# A nanobody against S-adenosylmethionine or arginine decarboxylase

Our target was a protein from Bacillales, annotated as S-adenosylmethionine decarboxylase or arginine decarboxylase. The site was a helical surface where nonpolar side chains lay among polar and charged ones. Every structure and binding effect I describe was computed, and none was measured.

The target sequence: MYKRILHDGKLCYGKHAMFHLVNCNEHILSIEAVQTFITALVQEIKMVAFGGCQCFRFGEGDEIGLSGVQLIYTSSITIHTNDLHREGYLDVFSCKDFSEDQVTDSINKFFLPERVECQTIFRE

The starting nanobody: ELQLVESGGGLVQAGGSLTVSCAASGKTFSFLGQGWSRQAPGKERELVAGITFNGRTKYADSVKGRFTISRDNAKNTLYLQMNSLKPEDTAMYYCAAWYGLSEELISTSRAQYWGQGTQVTVSG

Structure prediction before any mutation:
Amino acid sequence: MYKRILHDGKLCYGKHAMFHLVNCNEHILSIEAVQTFITALVQEIKMVAFGGCQCFRFGEGDEIGLSGVQLIYTSSITIHTNDLHREGYLDVFSCKDFSEDQVTDSINKFFLPERVECQTIFRE
Amino acid sequence: ELQLVESGGGLVQAGGSLTVSCAASGKTFSFLGQGWSRQAPGKERELVAGITFNGRTKYADSVKGRFTISRDNAKNTLYLQMNSLKPEDTAMYYCAAWYGLSEELISTSRAQYWGQGTQVTVSG
């Protein structure tokens, strides 16, 4: 079945949860830490990684940060960060359901942010 | 790829002390759960001690108060200090590492990286 996520009586293709990580610890500045976090997160939400997690530092001035991408068999996880502000923007997009609370808990334990804000949309 | 190499095993008299070490090759080690398991001849591998990525420790009841797990992130090395050794501590000691974002995940059954082991033999 192509569209298998049931939301409000509608079958949707996917669930897209967007997380804003505010004022993180130093892990948000480290390529290796971010890669380790994403690898662990895939396991925590019971997804299966496709290939490795790629993470690179680029940008200029106040915009320097990390961008990480991990394909999963059910779509993808991405993260984008800012070095100066210690902020992160994590996207979990999957055609298989997952718990936003598990993602938030993982974020809080690993990055120790001041707060995490989450918005979820369902892609028809 | 993370590689783990144990050292420091040997022959020790009962009541003596010994420290075993695990040297890791790779920057991700400090972001992982880390631990020691042991296996005596004819027995199943058992957890001895573990430390979470954020520093919480757990010990098997049989070694509690006698063994101390510690790590040196600057040297990328995990240690097990073994005091008041008994003949029943005789085993191959294995270093392990795992992805874990939960404090309750001090478990070598989830280990994804293992060393080759170092033999500890307690005589007398």

Numbering runs sequentially along each chain rather than following an antibody scheme. At the start, the binder's CDR1 lay against target H27, E32, A33, T36 and F110. CDR2 met target K109 and F110, while CDR3 covered the stretch from T36 to E44 and reached across to S106 and F110. Each round made one edit to the best design so far and was judged against that design.

## CDR3 along the target helix

Let's begin with round 1, S102->G, which gave a poorer predicted binder. The serine had only grazed target E44 and K109, yet the glycine variant could not be placed with confidence. Glycine frees the backbone, so it may have loosened the loop.

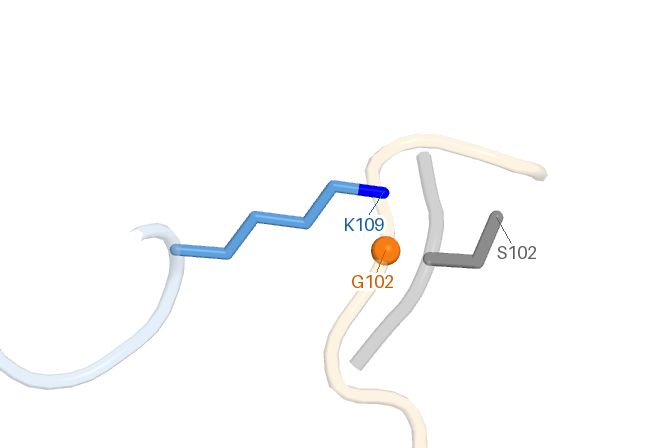
S102->G near target K109, with the old side chain in gray, the new in orange and the target's residues in blue. These views use one predicted model apiece and draw its polar contacts as dashes; the text counts only contacts that most of the models share.

Round 2 tried Y99->S, and the predicted effect was negative. The tyrosine had lain across target T36, T39, A40 and Q43, whereas serine yielded no reliable pose. It was probably too short to cover that stretch of helix.

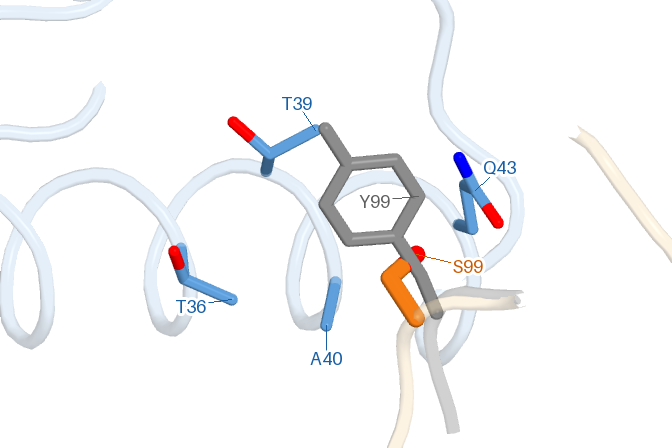
Y99->S, overlaid on the earlier pose, with target T36, T39, A40 and Q43.

In round 3, Y99->L also made a poorer predicted binder, again without a dependable placement. Leucine offered more nonpolar bulk than serine, so I infer that this surface suited the reach and flat face of the tyrosine ring.

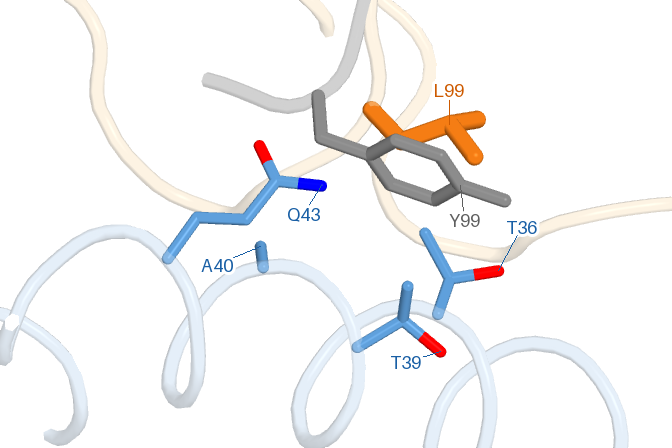
Y99->L, laid onto the earlier pose, beside target T36, T39, A40 and Q43.

## CDR1 beside target E32

For round 4, K27->R, the predicted effect was negative. The lysine had rested against target E32, and with arginine the pose became uncertain. Both are positively charged, so the difference may have been one of shape. The starting design remained the best so far.

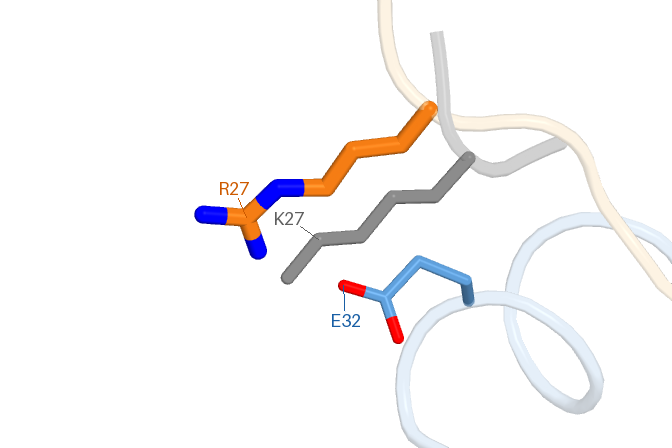
K27->R, superimposed on the earlier pose, next to target E32.

## The surface around target A40 and F110

Round 5, L101->F in CDR3, produced a better predicted binder and was carried forward. Like the leucine, the phenylalanine sat against target F37, A40, E44, S106 and F110, and a backbone hydrogen bond to E44 now appeared. The larger, wholly nonpolar ring probably filled this patch more completely.

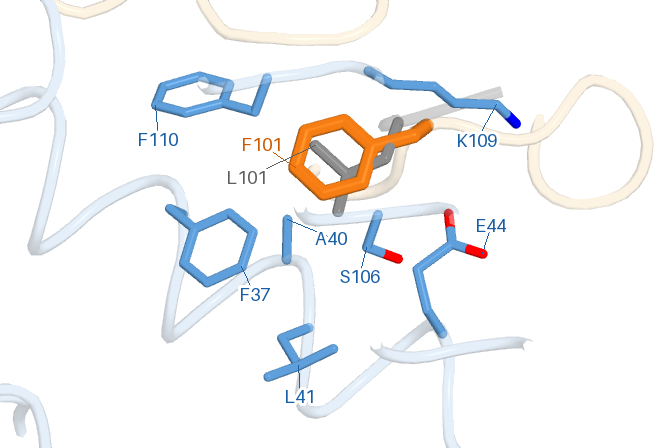
L101->F among target F37, A40, L41, E44, S106, K109 and F110.

Round 6 took us to CDR2 with F53->L, and the predicted effect was strongly negative. The ring had been touching target H27 and F110, and the leucine variant had no convincing pose. Ring-to-ring packing may have mattered here, and leucine could not supply it.

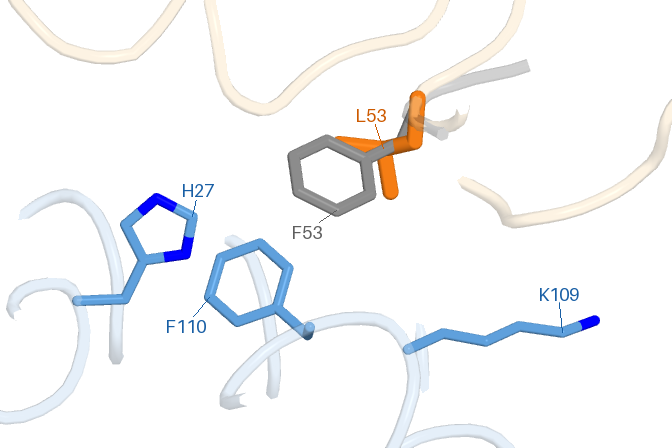
F53->L with target H27, K109 and F110.

Back in CDR3, round 7's Y99->I gave a poorer predicted binder. Isoleucine kept the contacts with target T39 and A40 but lost T36. That fit the idea that tyrosine spanned more of the helix than its smaller replacements.

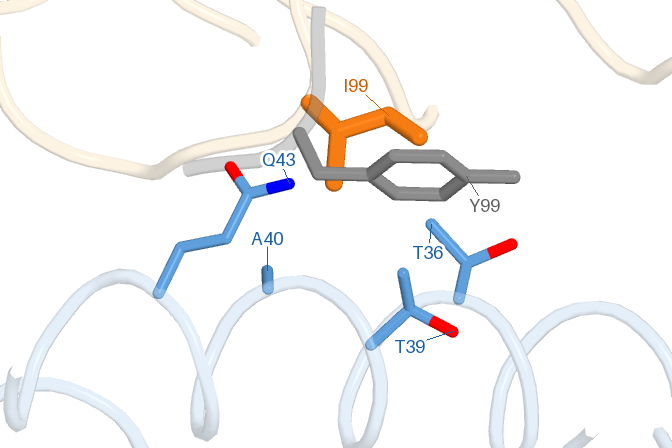
Y99->I alongside target T36, T39, A40 and Q43.

In round 8, F31->P in CDR1 made a far poorer predicted binder. The phenylalanine had met target H27, E32, A33, T36 and F110, while proline left the complex poorly defined. The likely costs were the lost packing surface and proline's constraint on the backbone.

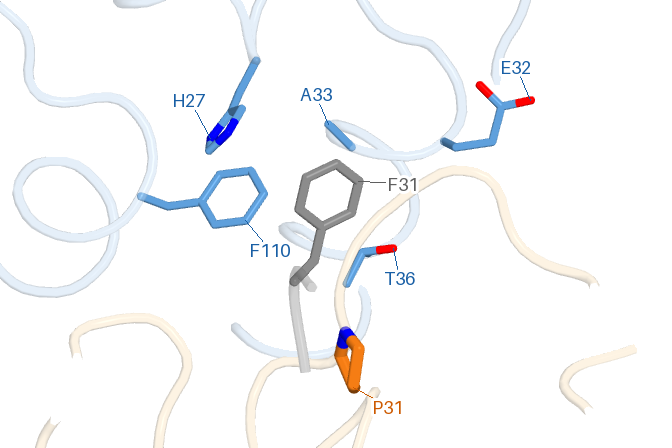
F31->P, overlaid on the earlier pose, with target H27, E32, A33, T36 and F110.

Round 9 was F101->Y in CDR3, and its predicted effect was strongly negative. Notice that this added only a hydroxyl to the ring lying against target F37, A40 and F110, yet no trustworthy pose remained. Perhaps the hydroxyl had no room, or was buried without a hydrogen-bond partner.

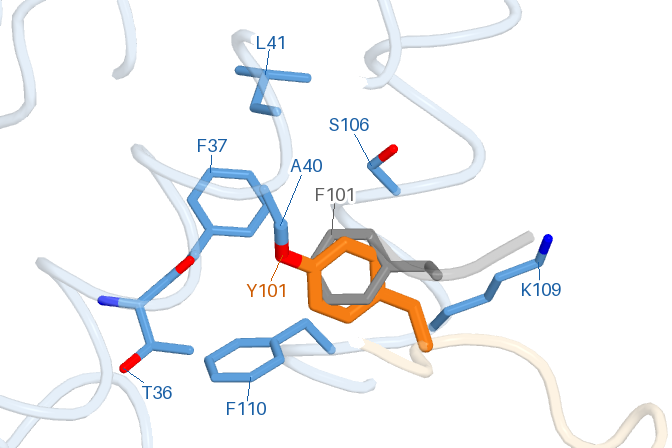
F101->Y amid target residues including F37, A40, L41, S106 and F110.

## The loops near target E44 and T36

With S102->M in round 10, we got a much poorer predicted binder. By then, this CDR3 serine was hydrogen-bonded to target E44 through both backbone and side chain. The methionine variant could not be placed reliably, plausibly because it lacked the hydroxyl and needed more space.

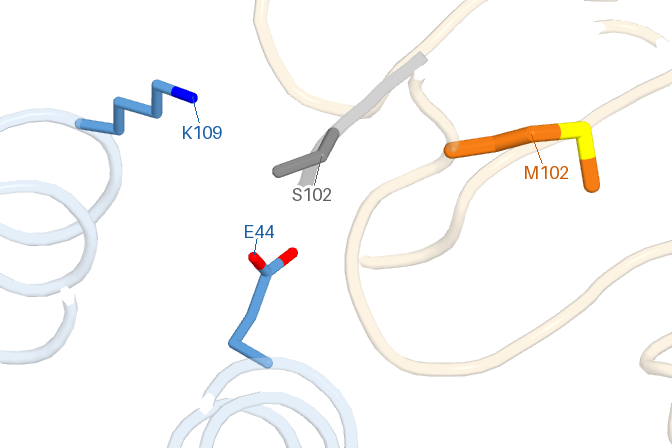
S102->M, laid onto the earlier pose, near target E44 and K109.

Round 11, L32->D in CDR1, had a large negative predicted effect. The leucine had merely brushed target T36, so its contacts did little to explain why the pose became uncertain. A charge may have been costly near the nonpolar patch, or may have disturbed the binder's own loop.

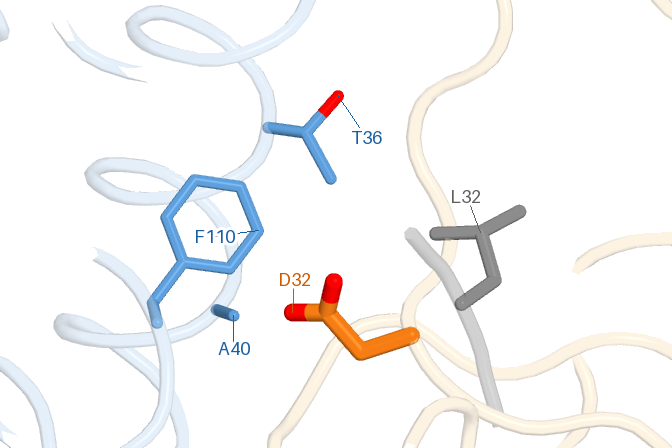
L32->D, superimposed on the earlier pose, with target T36, A40 and F110.

Staying in CDR1, round 12's T28->I gave a better predicted binder and was kept. Both side chains only skimmed target E32 and T36. Isoleucine preserved threonine's branching while adding nonpolar surface, but the contacts did not explain the gain.

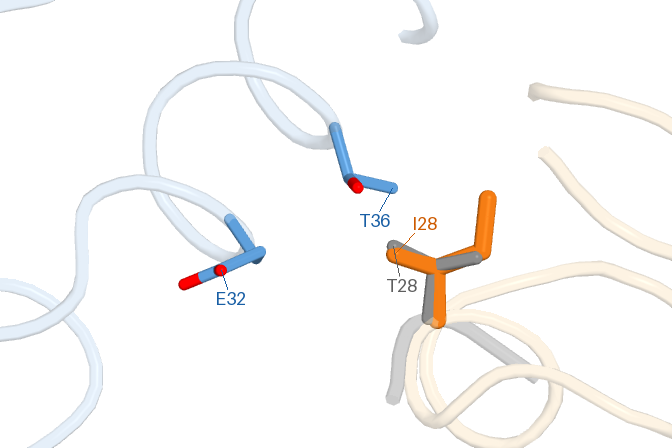
T28->I beside target E32 and T36.

Round 13 tried L105->V in CDR3, and the predicted effect was about neutral. Leucine had leaned on target Q43 and E44, whereas the shorter valine scarcely reached E44, and binder S102 lost its hydrogen bonds to that residue. Meanwhile, binder F31 gained contact with target E32, and binder Q112 formed a hydrogen bond to target Q43. These shifts may have cancelled out, and the leucine stayed.

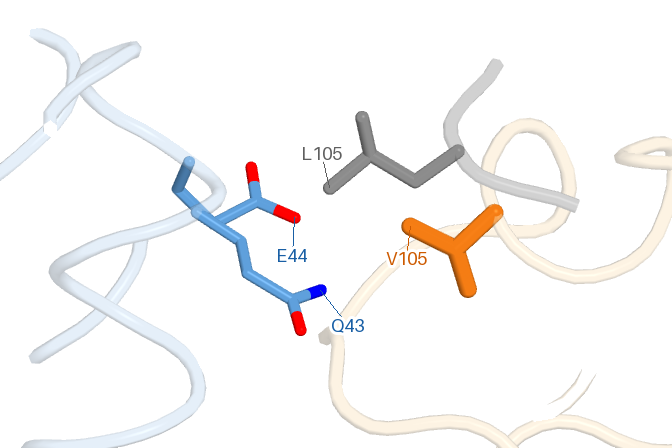
L105->V next to target Q43 and E44.

## The margins of CDR3 and CDR2

In round 14, T108->V in CDR3 had a positive predicted effect and joined the best design so far. Neither residue made lasting contact with the target. Exchanging a hydroxyl for a methyl might have helped the loop's own packing, though that is conjecture.

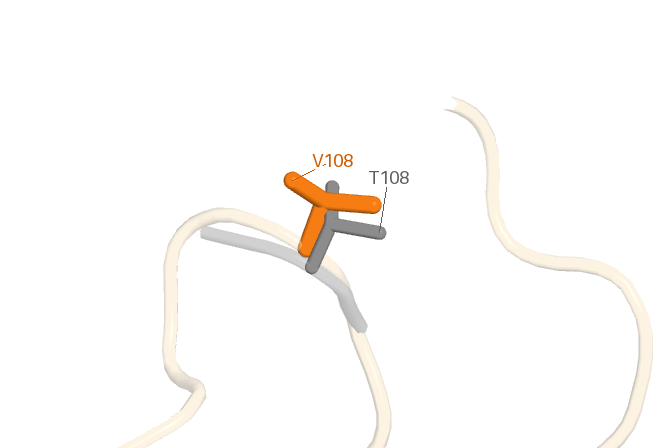
T108->V, with no target residue close enough to be drawn.

Round 15, N54->D in CDR2, yielded a better predicted binder and was carried forward too. Asparagine had made only glancing contact with target K109, while aspartate settled against it. The two are similar in size, so attraction to the lysine's positive charge was a plausible reason.

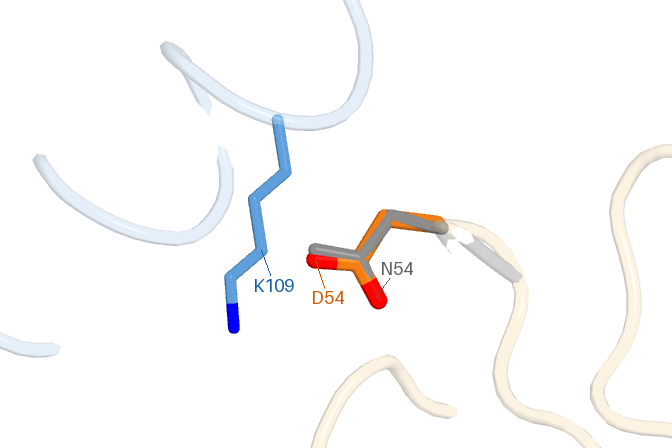
N54->D beside target K109.

## CDR3 and CDR1 at target F110

Round 16, F101->L, made a far poorer predicted binder. Yet leucine still touched target F37, A40, E44, S106 and F110 and kept the backbone hydrogen bond to E44, while binder F31 even picked up target E32. The contacts alone therefore did not explain the loss. I infer that phenylalanine's advantage lay in how well it filled the space, rather than in that hydrogen bond.

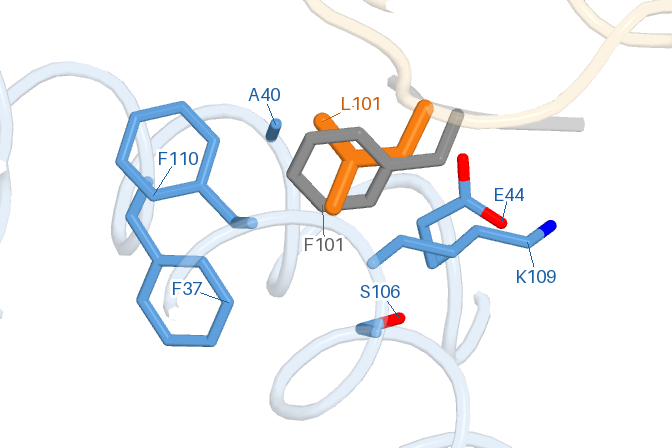
F101->L among target F37, A40, E44, S106, K109 and F110.

In round 17, F31->L left predicted binding essentially unchanged, and the phenylalanine was retained. Both residues lay against target H27, A33, T36 and F110. Taken with the proline result, this suggested that a sizeable nonpolar side chain sufficed here, aromatic or not.

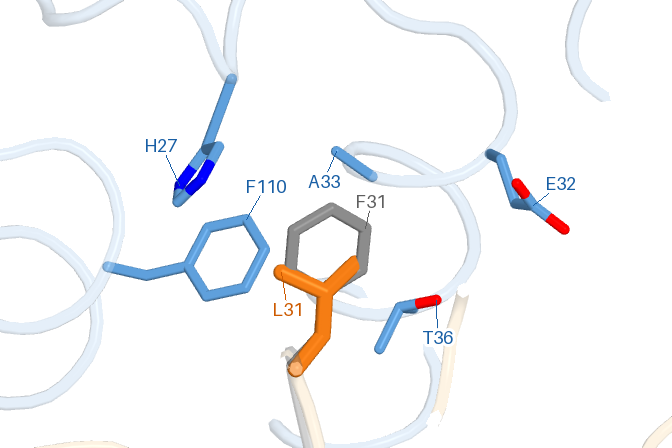
F31->L with target H27, E32, A33, T36 and F110.

## The whole interface

The best design overall came from round 15 and carried T28->I, N54->D, L101->F and T108->V. It was a far better predicted binder than the start, with a confidently modelled interface.

Its sequence: ELQLVESGGGLVQAGGSLTVSCAASGKIFSFLGQGWSRQAPGKERELVAGITFDGRTKYADSVKGRFTISRDNAKNTLYLQMNSLKPEDTAMYYCAAWYGFSEELISVSRAQYWGQGTQVTVSG

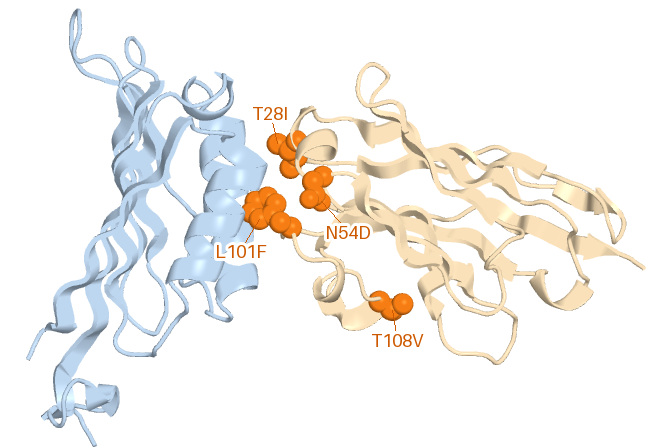
The final complex, with the target in pale blue, the binder in pale orange and the side chains that differ from the start as orange spheres.

So what did this target want from a binder? In CDR3, the predictions favored phenylalanine at position 101 against target F37, A40 and F110, and tyrosine at 99 across target T36, T39 and A40. They also favored a small, hydrogen-bonding serine at 102 beside target E44, while either leucine or valine served at 105.

In the other loops, they favored phenylalanine at binder position 53 against target F110, aspartate at 54 beside target K109, and phenylalanine or leucine at 31. At the margins, isoleucine at 28 and valine at 108 were preferred to threonine, for reasons that remained unclear.

The predictions argued against smaller side chains at binder positions 53, 99 and 101, and against a hydroxyl on the ring at 101. They also disfavored arginine at 27, proline at 31, aspartate at 32, and glycine or methionine at 102.